# A nanobody against a beech zinc-binding domain protein

The starting design is a 116-residue nanobody (VHH) set against a reverse transcriptase zinc-binding domain-containing protein from European beech, Fagus sylvatica. All structures and binding outcomes here are computed, and none has been tested by experiment.

Target sequence: MEDRNHLFFKCSFSSRIWKYIMGLCLASSVPDNWDLLLEWGIKNLKGRSFRATLCKIAWWATVYHLWQQRNARLHAGEMKLEENIIKAIRRDVRAKMEAVKAPASILHQTLCNNWNILLCTF

Starting nanobody: QVQLVESGGGLVQPGGRLRLSCAASGFISSINSMQWYRQSPGTERELVAAILIRTGPADYGDSVKGRFTISRDNAKTTVYLEMNSLKPEDTATYYCSALGEYRQYWGRGTQVTVSS

Predicted structure:
């Protein structure tokens, strides 16, 4: 039974959402296989930087919402459903990142703009 | 509903200069930021530069900082990548990308080759 790879990478709906969310993290060209993605995450998202924290939270939120959607078996147009899932992911990420402070930088400003997070610098 | 067309790639000698352009068309009012990425065969695509379209701040990958400059036109429909002091390791396909509220859009890419 295909589970994680099918959820994220073989379903075009889920893959579009995943790629968009990683693009918001400025992390394009992430692997499209679950085991390679875990290796990528260990290598590239080490530490407690604002970007690493943001990417890990976005990853978790995406897994959670895609799993929830699959279990709910909702009837909706894919375009509307896609936007609602993206809104939920962005809402959850923004809420968790709201209190996180980081040194002022162009990267920090860009990520906060991408995610509509109020800038919280030292 | 956004289309991106890159231009300006080509063959150049080490130390040379090139200017890439990425023209955006379609529903461009939804675009928050635009980026340049590059990819050589056998490597992962890497971020080269990003710009916030409406406000102008720009960010760069470490390998190009100080040599490359991203900018935009007054209409905010075209972004540029000014590439100076080009090195053989800058050889890649360069892709333009745009981030909107619900989609990321990609151009088809333009080839840059830095060779003697």
């Amino acid at each position: 039974m295909e589970d994680r790879n099918h959820l994220f990478f073989k379903c075009s709906f889920s893959s579009r959402i995943w790629k968009y969310i990683m693009g918001l993290c400025l992390a394009s060209s992430v692997p499209d296989n679950w085991d390679l993605l875990l290796e990528w995450g260990i290598k590239n998202l080490k530490g407690r930087s604002f970007r690493a924290t943001l990417c890990k939270i976005a990853w978790w939120a995406t897994v959670y919402h895609l799993w929830q959607q699959r279990n709910a078996r909702l009837h909706a147009g894919e375009m509307k459903l896609e936007e609602n899932i993206i809104k939920a992911i962005r809402r959850d990420v923004r809420a968790k990142m709201e209190a996180v402070k980081a040194p002022a930088s162009i990267l920090h400003q860009t990520l906060c703009n991408n995610w509509n997070i109020l800038l919280c610098t030292f | 509903q956004v289309q991106l067309v890159e231009s300006g790639g080509g063959l150049v000698q080490p130390g040379g200069r090139l200017r890439l352009s990425c023209a955006a068309s379609g529903f461009i009012s939804s675009i928050n930021s635009m980026q340049w990425y590059r990819q050589s065969p056998g490597t992962e695509r890497e971020l080269v530069a990003a710009i916030l379209i409406r406000t102008g701040p720009a960010d760069y990958g470490d390998s190009v900082k100080g040599r490359f400059t991203i900018s935009r036109d007054n209409a905010k429909t075209t972004v540029y990548l000014e590439m100076n002091s080009l090195k053989p390791e800058d050889t890649a396909t360069y892709y333009c990308s745009a981030l909107g509220e619900y989609r990321q859009y990609w151009g088809r890419g333009t080839q840059v080759t830095v060779s003697s």

Residues are numbered sequentially along each chain, without an antibody numbering scheme.

The binder's CDR3 lies against target helices. Its L99 packs on target Y20, G23 and L24, and its Y102 on target E83, I86 and K87. Between them, the backbone of G100 hydrogen-bonds to target Y20, and that of E101 to target Y20 and R90. Binder R103 sits near a like charge, target R16.

In CDR1, S33 hydrogen-bonds to target N114. In CDR2, L52 rests on target Q109, T110 and N113, and D59 on target I106 and L107. Framework residues meet a target loop, with L47 on its L26, and Y37 and W106 on its S28.

Each step makes one or more swaps in the incumbent, the best design so far.

## Step 1: L52Y and Q104L

The L52Y/Q104L mutant has diminished predicted binding. Binder L52 packs on target Q109, T110 and N113, while Q104 only grazes target K19, Y20 and G23. The variant has no reliable pose, so its contacts cannot show which swap is responsible. The starting design remains the incumbent.

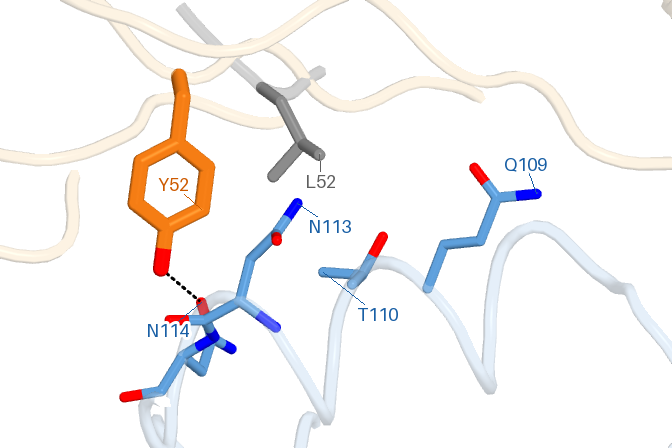
L52Y beside target Q109, T110, N113 and N114, with the old side chain gray, the new one orange and the target's residues blue. Throughout, dashed lines are the polar contacts of just the one model drawn; only those that persist from model to model count as bonds in the text.

## Step 2: N32F and Q104L

N32F with Q104L seems to diminish predicted affinity. Binder N32 only brushes target N113, so both swaps replace a lightly engaged amide with a hydrophobic group. Such groups help when they become buried, but this variant cannot be placed with confidence, and it is set aside.

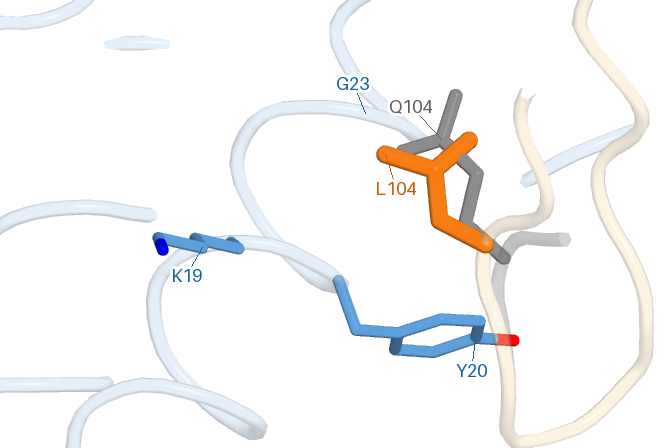
Q104L near target K19, Y20 and G23.

## Step 3: Q104L

With Q104L alone on the binder, modeled affinity decreases relative to the incumbent. The glancing contacts with target K19, Y20 and G23 give way to an uncertain pose. Leucine is therefore enough to cause a setback in this background, although such light contacts do not explain why. The incumbent stands.

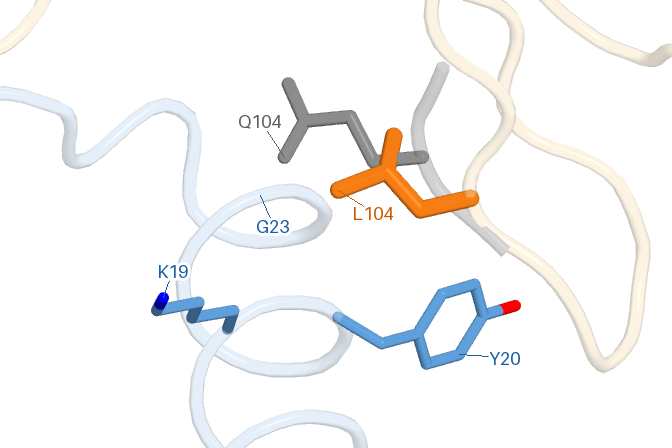
Q104L with target K19, Y20 and G23 alongside.

## Step 4: N32F

The binder with N32F is a stronger predicted hit than the incumbent. Where asparagine hardly reached target N113, phenylalanine packs on target L24 and N114. The broad ring probably fills space between these helical residues and covers some of the leucine's nonpolar surface. This gain also points to Q104L as the burden in step 2. N32F is carried forward.

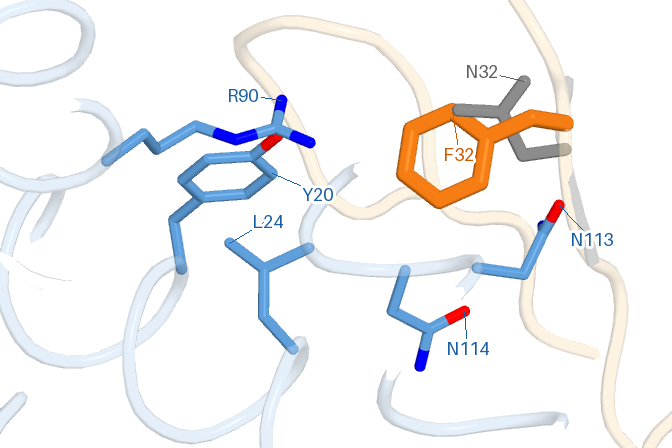
N32F among target Y20, L24, R90, N113 and N114.

## Step 5: L52Y

L52Y gives a far worse binder in the prediction. The incumbent's leucine packs on target T110 and N113, whereas tyrosine leaves the complex without a settled arrangement. A wide, rigid ring may fit poorly against this stretch of helix. Leucine is retained.

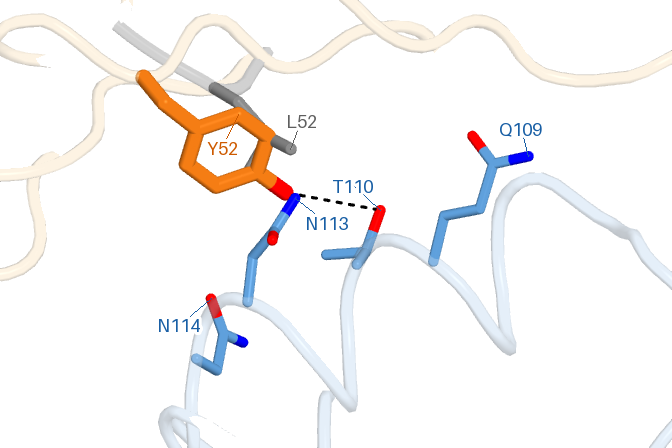
L52Y next to target Q109, T110, N113 and N114.

## Step 6: Y102E

The Y102E variant, set against the incumbent, is expected to be a much weaker binder. Tyrosine lies across target E83, I86 and K87, where its ring can cover the isoleucine and the hydrocarbon stems of the charged residues. Glutamate yields no dependable pose. It offers less packing surface, and repulsion from target E83 may offset any attraction to K87. Y102 stays.

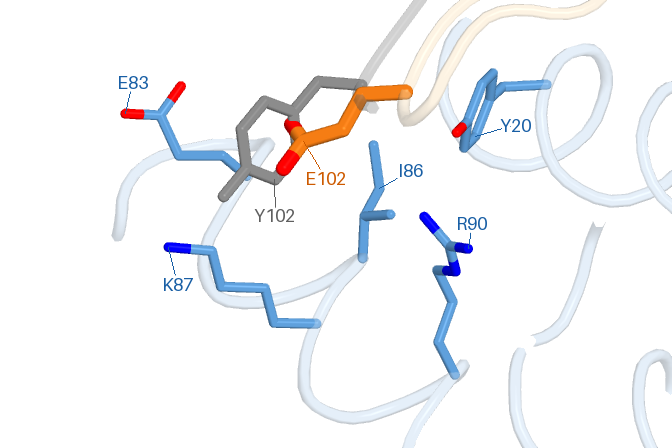
Y102E amid target Y20, E83, I86, K87 and R90.

## Step 7: F32L

The F32L mutant shows diminished binding in the model. The ring's packing on target L24 and N114 is replaced by an ill-defined pose. Leucine is hydrophobic too, which suggests that this position also depends on reach or a flat face. The swap is rejected.

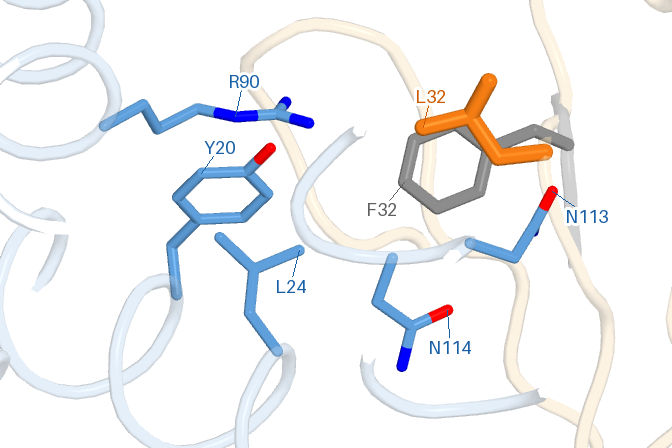
F32L in the vicinity of target Y20, L24, R90, N113 and N114.

## Step 8: F32M

F32M also seems to lower computed affinity. Methionine skims target Y20, L24, R90 and N114 without matching the ring's packing on L24 and N114. A slender, flexible chain apparently reaches these neighbors but fills the space between them less well. Phenylalanine is kept.

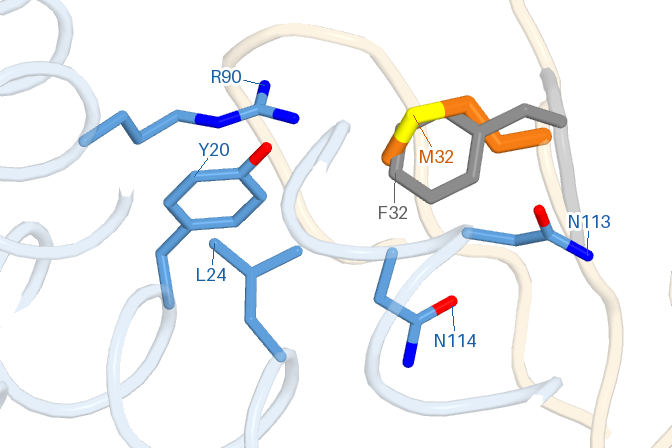
F32M surrounded by target Y20, L24, R90, N113 and N114.

## Step 9: F32P and L99M

With F32P and L99M on the binder, predicted affinity falls far below the incumbent's. The swaps disturb two residues that share target L24: F32, which also meets target N114, and L99, which also meets target Y20 and G23. No trustworthy pose emerges. Proline removes the ring and constrains CDR1, but methionine may share the blame. Neither is adopted.

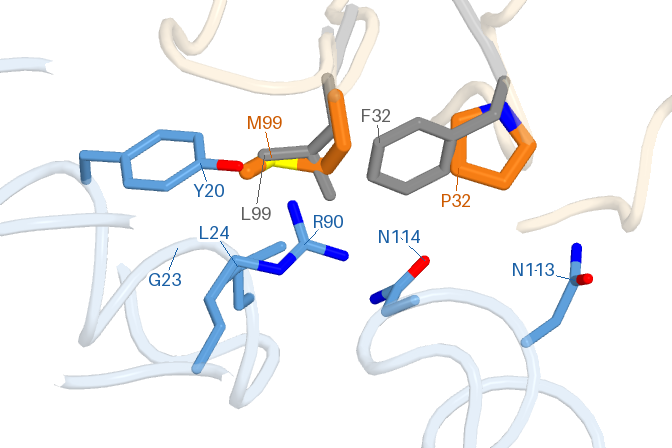
L99M and F32P with target Y20, G23, L24, R90, N113 and N114.

## Step 10: R54K and P57Y

The binder with R54K and P57Y is a stronger modeled hit than the incumbent. Position 54 has no consistent target contact as either residue, while position 57 packs on target Q109 both before and after. Elsewhere, binder L47 gains packing on target L107, and binder D59 gains a hydrogen bond to target T110 while leaving I106.

Tyrosine offers more surface than proline and frees the backbone, which may let CDR2 settle differently. Neither swap is tested alone, so the credit belongs to the pair, and both enter the incumbent.

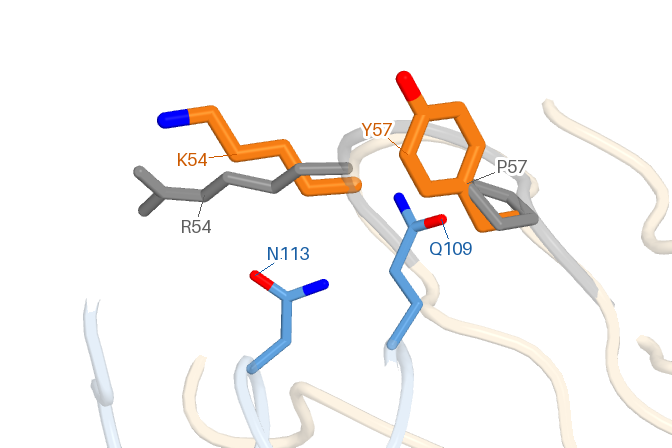
P57Y and R54K, shown with target Q109 and N113.

## Step 11: L52R and R103P

L52R with R103P makes a far worse predicted binder. In the incumbent, L52 packs on target T110 and N113, and R103 forms a salt bridge with target E82 despite lying near target R16. The variant finds no convincing placement. Proline cannot form that bridge and restricts the CDR3 backbone, a plausible cause that this pair does not isolate. Both swaps are dropped.

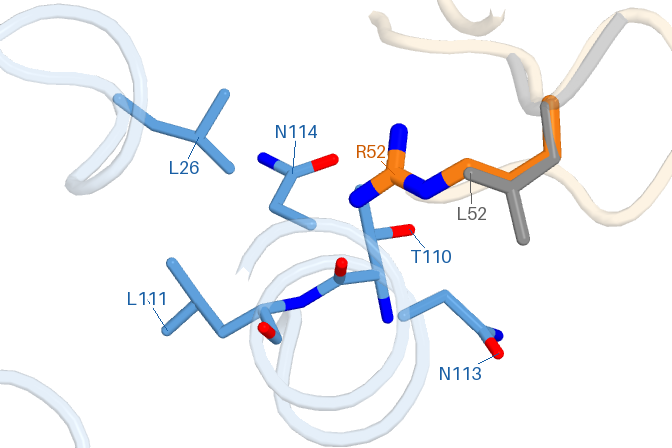
L52R near target L26, T110, L111, N113 and N114, with the variant laid onto the earlier design's pose.

## Step 12: L52R and Q104L

The L52R/Q104L variant, set against the incumbent, is predicted to bind the target more strongly. R52 keeps the packing on target N113 but gives up that on T110. L104 packs on target Y20, where glutamine only skirted target K19, Y20 and G23. A backbone hydrogen bond between binder R45 and target S29 is lost.

Leucine suits an aromatic neighbor, and arginine's flexible chain may suit the polar helix surface, but their contributions cannot be separated. Q104L was unfavorable in the starting design, so its effect may depend on the other swaps present. The result also casts more suspicion on R103P in step 11. This variant becomes the incumbent.

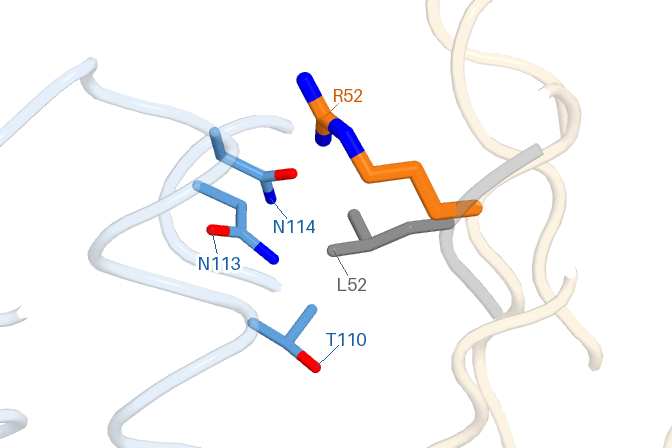
L52R beside target T110, N113 and N114.

## Step 13: A50G and Y102R

The A50G/Y102R mutant has greatly diminished predicted binding, and its position on the target is unresolved. Binder A50 only just reaches target T110, though glycine could loosen the local backbone. Arginine at 102 removes the ring from target E83, I86 and K87, and brings a positive charge near that lysine. Either swap could be costly, and neither is kept.

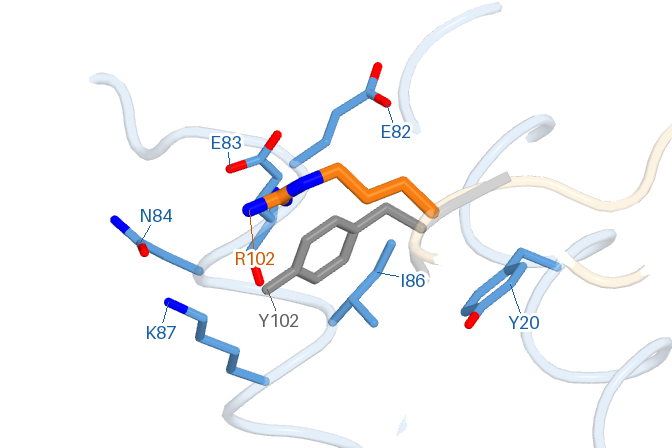
Y102R with target Y20, E82, E83, N84, I86 and K87, the variant laid onto the earlier design's pose.

## Step 14: R52P and E101Y

R52P with E101Y seems to cut modeled affinity sharply. Neither R52's packing on target N113 nor E101's backbone hydrogen bond to target Y20 can be confirmed in the poorly defined complex. Proline may distort CDR2, or tyrosine may shift the CDR3 backbone. The incumbent is unchanged.

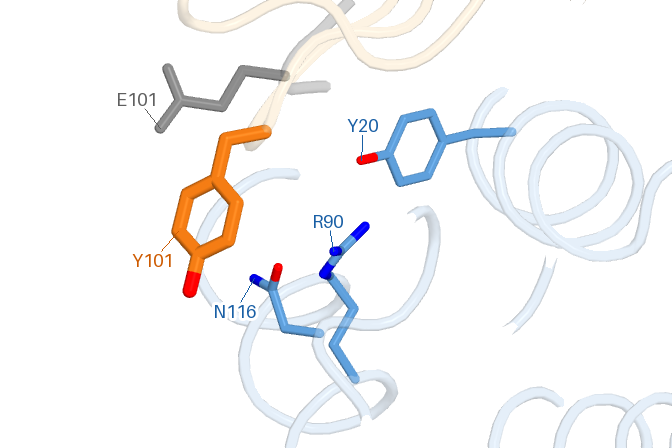
E101Y close to target Y20, R90 and N116.

## Step 15: Q35T and D59N

With Q35T and D59N on the binder, computed affinity is greatly decreased relative to the incumbent. The shorter threonine loses Q35's packing on target L26. D59 packs on target L107 and T110 and hydrogen-bonds to T110, whereas N59 moves to target I106 and Q109 and hydrogen-bonds to Q109.

Binder L47, L99 and L104 pick up target I106, N114 and G23, respectively, while binder F32, Y37 and Y57 lose target N114, S28 and Q109. The binder appears to shift into a poorer fit, and the pair is rejected.

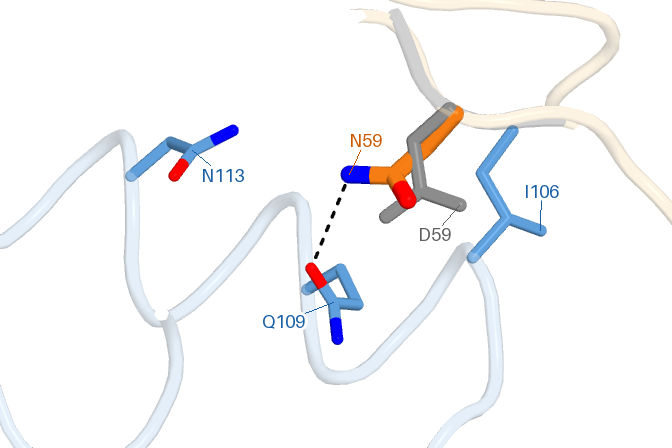
D59N with target I106, Q109 and N113, the old binder laid onto the new pose.

## Step 16: D59G and Y102L

The binder with D59G and Y102L is a much weaker predicted hit, with no secure pose. Glycine removes the side chain that meets target L107 and T110. Leucine keeps position 102 hydrophobic but offers target E83, I86 and K87 less surface than tyrosine. Either loss could account for the result, and both original residues stay.

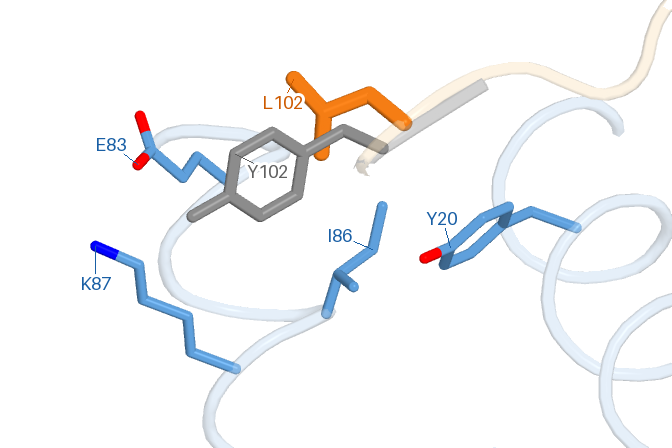
Y102L near target Y20, E83, I86 and K87.

## Step 17: R52K and E101D

R52K with E101D gives a far worse binder in the model. Both swaps conserve charge, K52 still packs on target N113, and D101 keeps the backbone hydrogen bond to target Y20. Binder R45 even regains its backbone bond to target S29. These contacts do not explain the decline, and the pair is discarded.

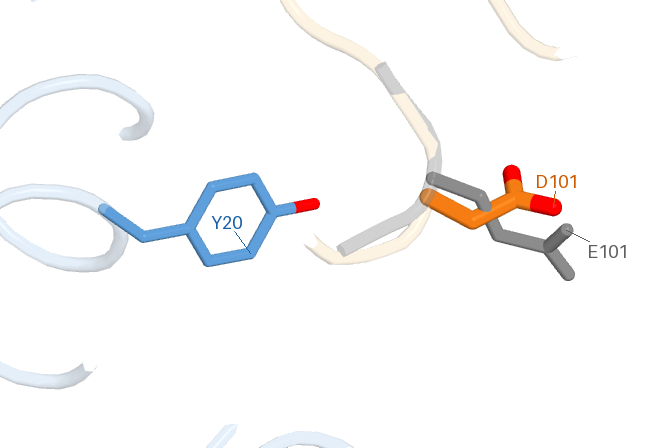
E101D next to target Y20.

## Step 18: G100F and Y102D

The G100F/Y102D variant, set against the incumbent, is expected to bind far more weakly. Binder G100 hydrogen-bonds through its backbone to target Y20, a close approach that phenylalanine may obstruct. Aspartate at 102 replaces the ring on target E83, I86 and K87 with a short acid. No credible pose results, the effects cannot be separated, and the incumbent holds.

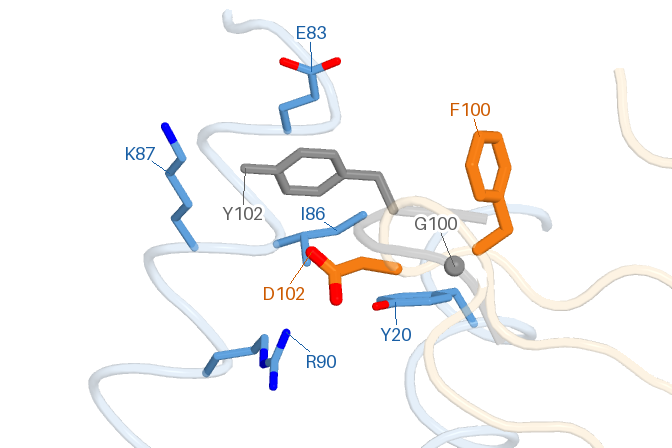
Y102D and G100F with target Y20, E83, I86, K87 and R90, the variant laid onto the earlier design's pose.

## The resulting design

The best design is the one from step 12, carrying N32F, L52R, R54K, P57Y and Q104L. It is predicted to bind far better than the start, and its modeled interface is moderately confident.

Final nanobody: QVQLVESGGGLVQPGGRLRLSCAASGFISSIFSMQWYRQSPGTERELVAAIRIKTGYADYGDSVKGRFTISRDNAKTTVYLEMNSLKPEDTATYYCSALGEYRLYWGRGTQVTVSS

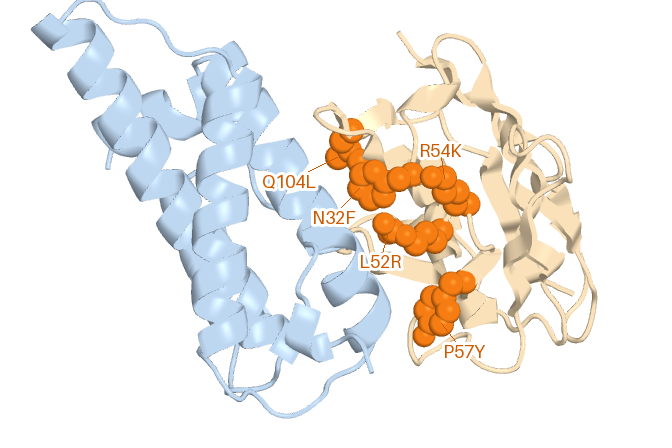
The whole final complex, with the target pale blue, the binder pale orange and the side chains that differ from the start as orange spheres.

## What this target wants

The predictions favor a CDR3 fitted closely around target Y20, with hydrophobic packing from L99 and L104 and backbone hydrogen bonds from G100 and E101. They favor tyrosine at binder position 102, across target E83, I86 and K87, and the best design keeps R103 paired with target E82.

At binder position 32, they favor phenylalanine, which ends up against target N114 and outperforms asparagine, leucine and methionine. Along the target's Q109 to N113 stretch, the preferred CDR2 has a long, flexible R52, an aromatic Y57 and a hydrogen-bonding D59, although none is tested alone. Binder Q35, Y37, L47 and W106 cover the target loop around L26 and S28, and binder E44 hydrogen-bonds to target W40.

The models disfavor tyrosine at binder position 52 and glutamate at 102. Every variant that replaces Y102 or introduces a proline fares far worse, though most carry a second swap. Even charge-conserving swaps can be costly, and a swap such as Q104L is best judged together with the residues that accompany it.